# Fitting a minibinder to a DUF2259 protein

The surface covered by this binder was built mostly from target loops, with strands and short helical stretches around them. It mixed aromatic and other nonpolar side chains with scattered charges. The target was a DUF2259 domain-containing protein from a Bacillota bacterium, possibly just one domain of it.

Target sequence: MKKILLFLFLFSGFCIPRVQANLASQYQFTGFSSDGRYAALEYWGVADGSGFPYIALMIFDFQDNVFPEPLFFKMDQSRDDLGEEAAYGHMRELYHGEIESILQKYCIYRLNRGLIIYQREESDFPVTGLEFKVKEKRISLRFEEYPGEISFYDMFTPSSFKLFTGLEGKERLVYAHTAAQEVHEFKFNYELRQVIVFDKTLMALFTHQIPGFEGPDTVPVILGDIFPVSLSGKETGDDSL

Starting binder, 78 residues: GYDELLELDMNDPKDREKLEKAYQEALDRVEKKVKDPELAEMYKKRLMMFRLMFRQTNEKPDKKENVFYLKKLMKKVD

Here is the predicted structure of the unmutated complex.
Amino acid sequence: MKKILLFLFLFSGFCIPRVQANLASQYQFTGFSSDGRYAALEYWGVADGSGFPYIALMIFDFQDNVFPEPLFFKMDQSRDDLGEEAAYGHMRELYHGEIESILQKYCIYRLNRGLIIYQREESDFPVTGLEFKVKEKRISLRFEEYPGEISFYDMFTPSSFKLFTGLEGKERLVYAHTAAQEVHEFKFNYELRQVIVFDKTLMALFTHQIPGFEGPDTVPVILGDIFPVSLSGKETGDDSL
Amino acid sequence: GYDELLELDMNDPKDREKLEKAYQEALDRVEKKVKDPELAEMYKKRLMMFRLMFRQTNEKPDKKENVFYLKKLMKKVD
Repeated sequence: MKKILLFLFLFSGFCIPRVQANLASQYQFTGFSSDGRYAALEYWGVADGSGFPYIALMIFDFQDNVFPEPLFFKMDQSRDDLGEEAAYGHMRELYHGEIESILQKYCIYRLNRGLIIYQREESDFPVTGLEFKVKEKRISLRFEEYPGEISFYDMFTPSSFKLFTGLEGKERLVYAHTAAQEVHEFKFNYELRQVIVFDKTLMALFTHQIPGFEGPDTVPVILGDIFPVSLSGKETGDDSL
Repeated sequence: GYDELLELDMNDPKDREKLEKAYQEALDRVEKKVKDPELAEMYKKRLMMFRLMFRQTNEKPDKKENVFYLKKLMKKVD
């Protein structure tokens, strides 16, 4: 519920700066596996109230639609004495070995960047779908989100979510998430942030919200599909991220 | 204080009962101390959320974070 945060800051006038819920992740797409089956996303942050820094690695399996071996590390004390970048640097230094070990296991390489075909800017309106052409093939991506029947009072309502891809006008359902019944599993307010293609793989990066202590937290997730045809070459990026 | 919650093991039924008791006492204090009914309702909903979040984890950082927010809210109640 992004409107919760907007509601809380109506008193500041409409030039309100971007107000995060309790926690908003920073994130960076890590790369694809060489066969295009897997991709990884790193995300991190510092809890706004408590100051507890965290770092995470998410892997998505485009073939089986699962998230194997997620990594999540959170400190059990505040690091408000550090800025967010210094806290991230510290966490990265502590857990670099484990992160790189998992990336190596899945043959995920940071240079396997893919071709960015959609990147949302802060001023853009959110979209629920895209249509584009790649090598004369018409490709589409679309999602649906609708509220579940069970809410946690008036604070949080989970969403059901469906992701569709299409090739030459023929759509298929590639991922679905039924609205959760337990508040700790609630996910809602999906927003598409980035779409990248790599060989036959289309990766769609979303943010969604989850319940947090002082309002919803915003976290990323990668989803997508493997197409029967190549969408691009196997793009290798530059070294900078 | 609320720091004793940090030692609770959510796999132990006795400790789950202690958690329930502690949060029920906090809910009762909100009902007694907060005169504005809308504010009281908001604080109680938050406490119920904190309790559910606590029950879903046994990790030390999550317990510490939960207790931090519990203390912060109850400070406003008093």

Helix 3 of the binder lay against target residues F152–F156, V183, H184 and P211–F213. Helix 4 covered target G49, S50, F52, K74–D76, F213 and E214. The structures and binding effects described here, however believable, were computed and not measured.

## D62E, K64S, E65D and F68L

Binder D62 and E65 formed salt bridges with target K74, and E65 also hydrogen-bonded to target S50. Binder K64 touched target F52 and D76, while F68 rested on target G49 and S50. With all four swapped, computed binding went down sharply from the starting design. The variant had no reliable placement on the target, so no single swap could be blamed.

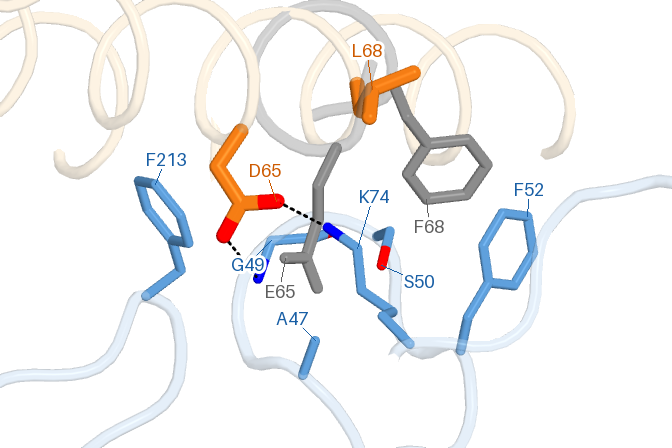
E65D and F68L near target S50, F52 and K74, with old side chains gray, new ones orange and target residues blue. The close-ups each come from a single predicted structure, whose polar contacts are dashed; the text goes by what most predictions agree on, which may be fewer bonds.

## K45Q and D62L

Binder K45 paired with target D154 and leaned on Y153 and M155, while binder D62 paired with target K74. This variant was far less likely to bind, by the model. Its position was uncertain, but neutral replacements cannot form either salt bridge, a plausible cause.

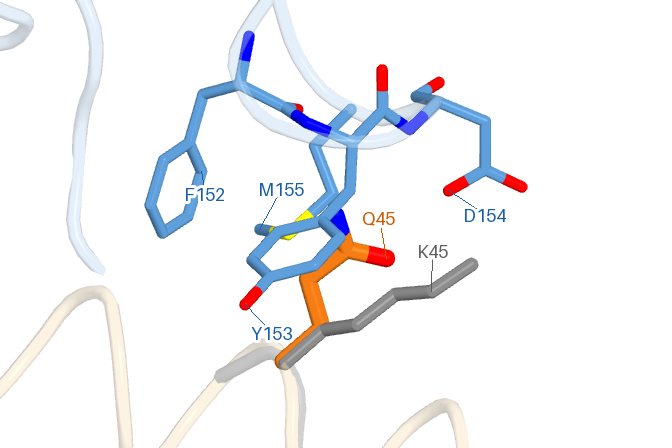
K45Q, overlaid on the earlier pose, beside target Y153, D154 and M155.

## M53F

Binder M53, on helix 3, lay against target G212 and F213. Predicted affinity increased with phenylalanine, and this variant became the running best. The ring kept those neighbors and reached target P211, probably because a broad, flat side chain covered this nonpolar loop better. Some packing was lost elsewhere, while binder R46 gained a salt bridge to target E214.

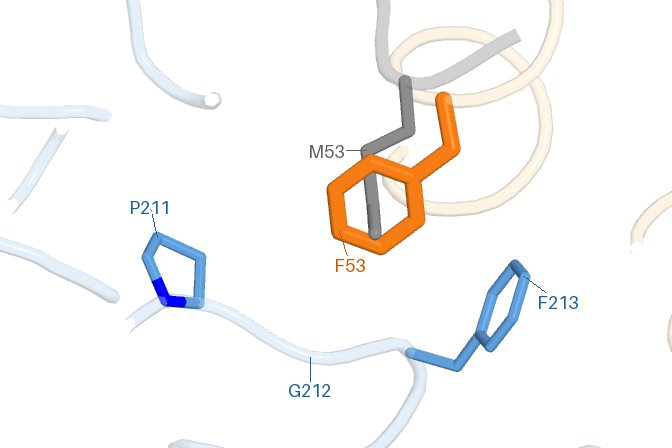
M53F with target P211, G212 and F213.

## N66S

Binder N66, on helix 4, only grazed target F213. Serine left computed binding essentially unchanged, and the swap was not kept. It grazed the same ring, suggesting that this position contributed little with either small polar residue.

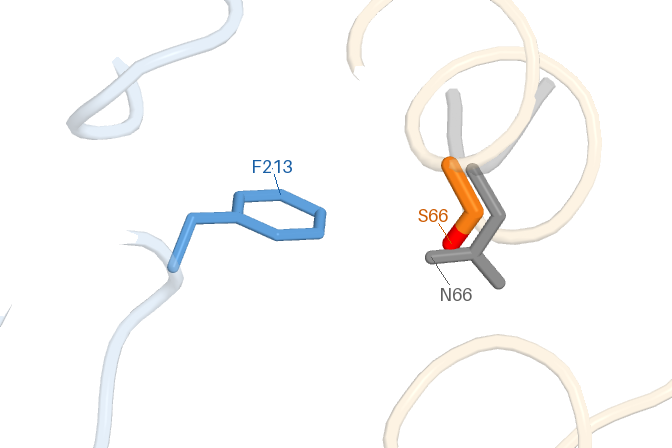
N66S next to target F213.

## M49R

Binder M49 nestled among target F152, M155, F156 and F213. Arginine was expected to reduce affinity greatly. It still touched target M155 and F213 but lost F152 and F156. A charged group is costly to take out of water, and this oily cluster probably offered little in return.

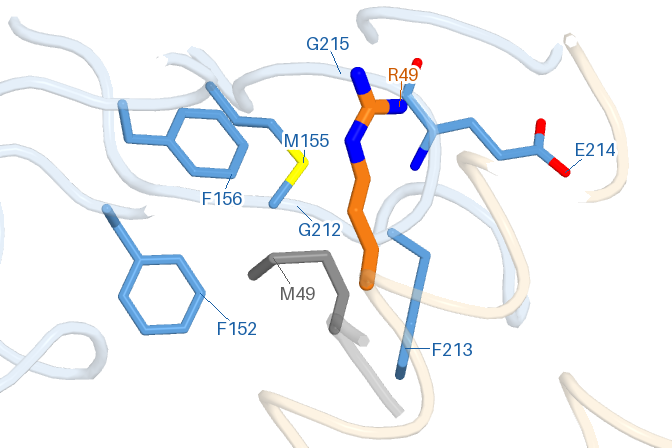
M49R among target F152, M155, F156 and F213.

## F50L, F53E, E65L and F68N

Binder F50 brushed target F213, and F53 covered target P211–F213. Binder E65 bonded to target S50 and K74, while F68 now touched target S50, F52 and S78. Predicted affinity decreased steeply, and no trustworthy pose emerged. The swaps put polar groups where rings had packed and a nonpolar group where a charge had paired, any of which could have hurt.

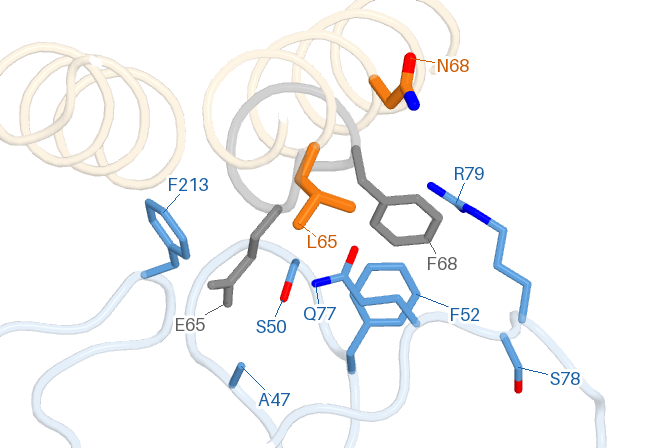
E65L and F68N near target S50, F52, S78 and F213.

## K45I

Binder K45 held its salt bridge to target D154 and touched M155. Computed binding went down with isoleucine, so the running best stood. The contact with target M155 survived but the salt bridge did not, suggesting that the lysine's charge mattered beyond its packing.

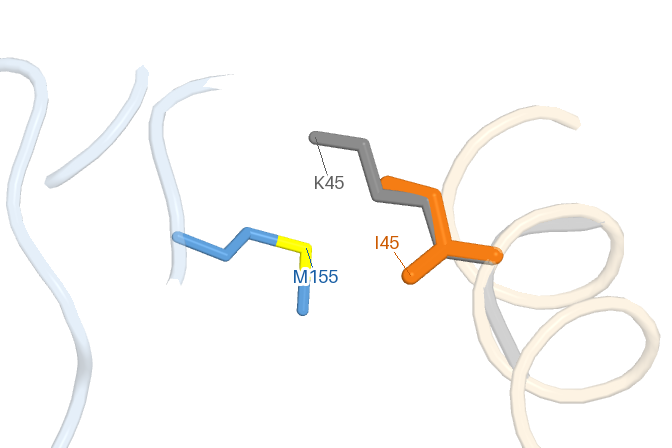
K45I beside target M155, with the old binder overlaid on the new pose.

## K45I, F53L, E65D and K72R

Binder K45 paired with target D154, F53 covered target P211–F213, E65 bonded to target S50 and K74, and K72 hydrogen-bonded to the backbone of target G49. By the model, the variant was much less likely to bind. It could not be placed with confidence. K45I had been unfavorable alone, but the share of the other swaps was unknown.

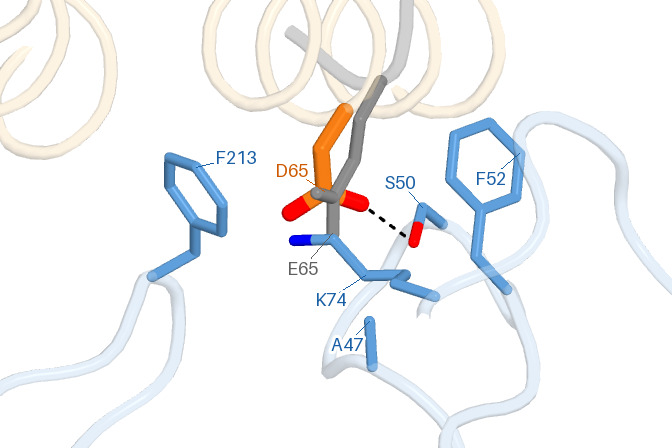
E65D near target S50, F52, K74 and F213.

## L52F and F68M

Binder L52 touched target V183, and binder F68 lay on target S50, F52 and S78. Together these swaps were expected to reduce affinity substantially. The new ring reached target V183 and H184, but the methionine only skimmed target S50 and F52. Binder K64 also lost a salt bridge to target D76. Crowding at position 52 or a missing ring at 68 could have been responsible.

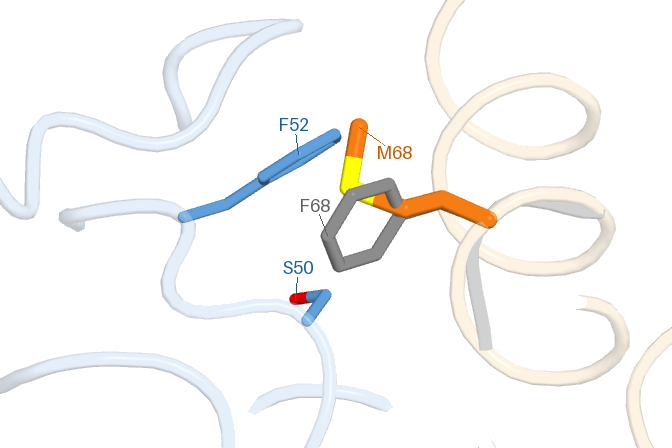
F68M beside target S50 and F52, with the old binder overlaid on the new pose.

## F53K, Q56E, N66S and Y69G

Binder F53 covered target P211–F213, Q56 hydrogen-bonded to target H184, and N66 grazed target F213. Binder Y69 touched target G49 and F213 and hydrogen-bonded to E214. Computed binding went down a long way, with no dependable pose. Losing both aromatic rings was a likely cause, and glycine may also have loosened helix 4.

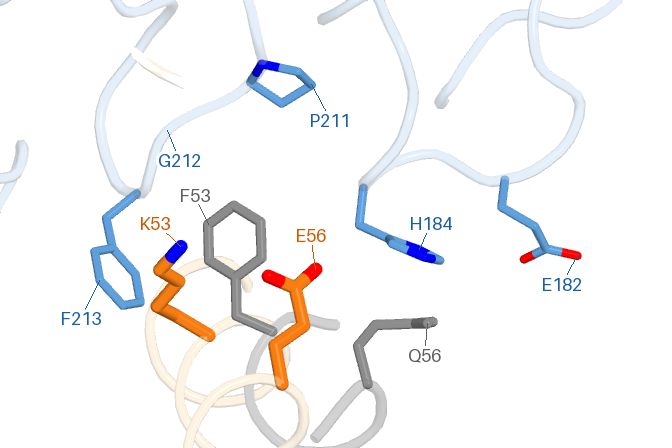
F53K and Q56E, overlaid on the earlier pose, near target H184 and P211–F213.

## E38K, Q56S, K60P and P61I

In the running best, binder E38, K60 and P61 had no consistent contact with the target, while Q56 hydrogen-bonded to target H184. The variant was more likely to bind, by the model, and all four swaps were carried forward.

Binder I61 now packed against target K74 and D76. Binder S56 touched target H184 without the hydrogen bond, and K38 and P60 made no lasting contact. The isoleucine's added packing was an attractive explanation, but no variant tested it alone.

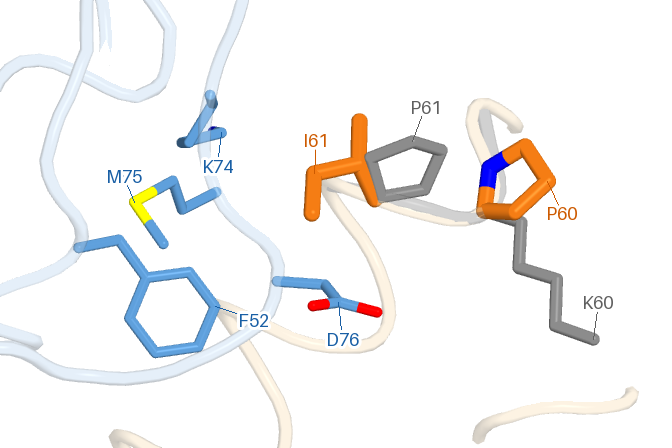
P61I and K60P near target K74, M75 and D76, with the old binder overlaid on the new pose.

## D62E

Binder D62 formed a salt bridge with target K74. Predicted affinity held about level with the longer glutamate, and the running best kept aspartate. Binder E62 had no stable target contact, so this bridge seemed dispensable, perhaps because binder E65 also paired with that lysine.

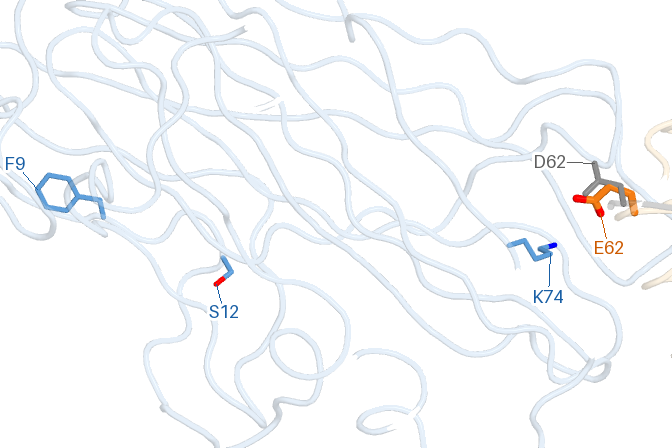
D62E near target K74.

## E65D

Binder E65 bonded to target S50 and K74 and packed against F52 and F213. Shortening it was expected to leave affinity much the same, and the swap was not adopted. Aspartate lost target F213 but kept the hydrogen bond and salt bridge, which probably mattered more than length.

Since D62E and E65D were each tolerated here, the first variant's drop may have come from K64S, F68L or the combination, although the surrounding binder had since changed.

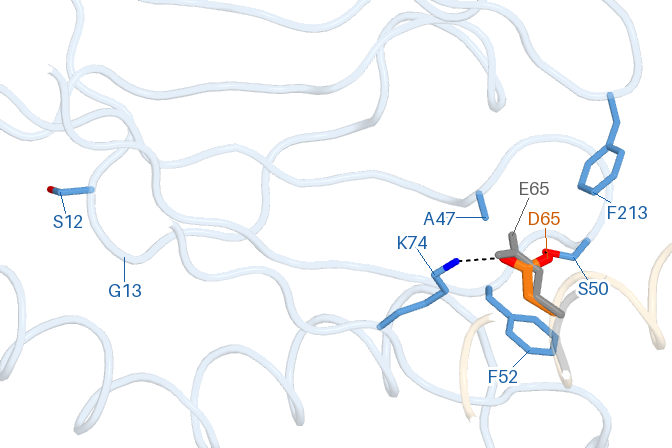
E65D with target S50, F52, K74 and F213.

## N66S and F68Y

Binder N66 still grazed target F213, and F68 lay on target S50, F52 and S78. Computed binding went up, making this variant the running best. Both new residues kept the same neighbors, so the contacts did not explain the gain. N66S alone had made little difference earlier, which pointed tentatively to the tyrosine, whose hydroxyl might suit this partly polar patch.

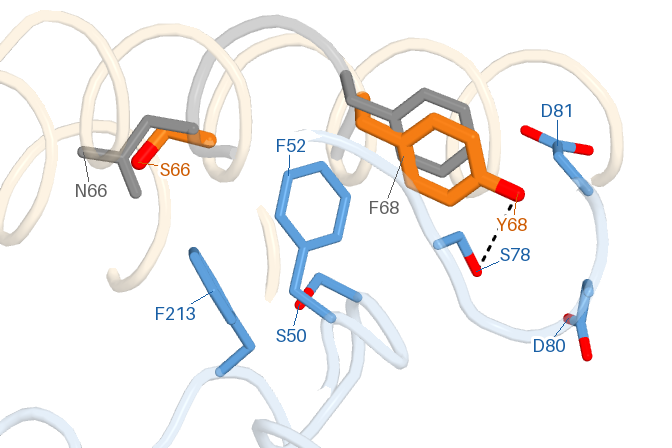
F68Y and N66S near target S50, F52, S78 and F213.

## M49G

Binder M49 remained packed among target F152, M155, F156 and F213. With glycine, predicted affinity decreased dramatically, and the swap was dropped. Only faint contact with target F152 and M155 remained, and binder K45 lost its salt bridge to target D154. Together with M49R, this suggested that the site needed nonpolar bulk.

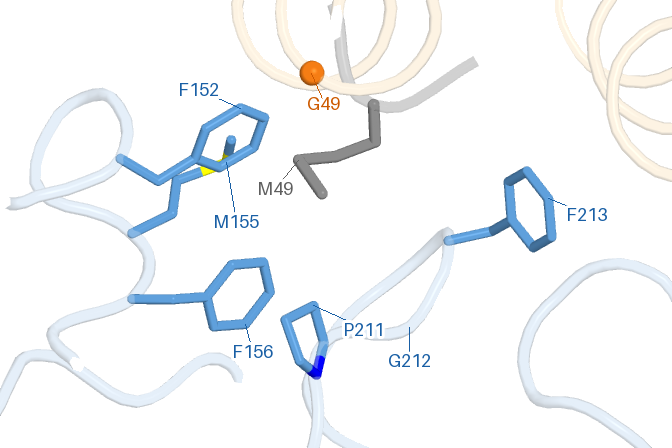
M49G among target F152, M155, F156 and F213.

## The overall best design

The best design carried E38K, M53F, Q56S, K60P, P61I, N66S and F68Y. Its predicted affinity was far higher than the starting binder's, and its interface was modelled with confidence.

Final binder: GYDELLELDMNDPKDREKLEKAYQEALDRVEKKVKDPKLAEMYKKRLMMFRLFFRSTNEPIDKKESVYYLKKLMKKVD

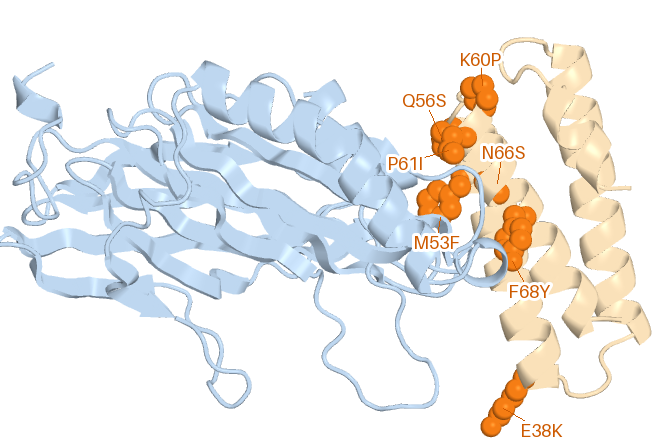
The final complex, with the target pale blue, the binder pale orange and side chains that differ from the start as orange spheres.

## What this target wants from a binder

On helix 3, the predictions favored a sizeable nonpolar residue at binder position 49, methionine here, against target F152, M155, F156 and F213. They also favored phenylalanine at 53 over target P211–F213, and lysine at 45 opposite target D154. These positions had the clearest support, from single swaps.

On helix 4, either acid served at binder position 65, facing target S50 and K74. With less certainty, the predictions favored isoleucine at 61 against target K74 and D76, and an aromatic ring, preferably tyrosine, at 68 over target S50, F52 and S78. Binder Y69 stayed against target F213 and E214 but was never swapped alone. Positions 62 and 66 tolerated conservative changes.

The predictions argued against a charge or a gap at binder position 49, and against losing the positive charge at 45. Stripping the rings from 53, 68 or 69 also looked risky: every variant that did so had far lower computed binding, though each carried other swaps too.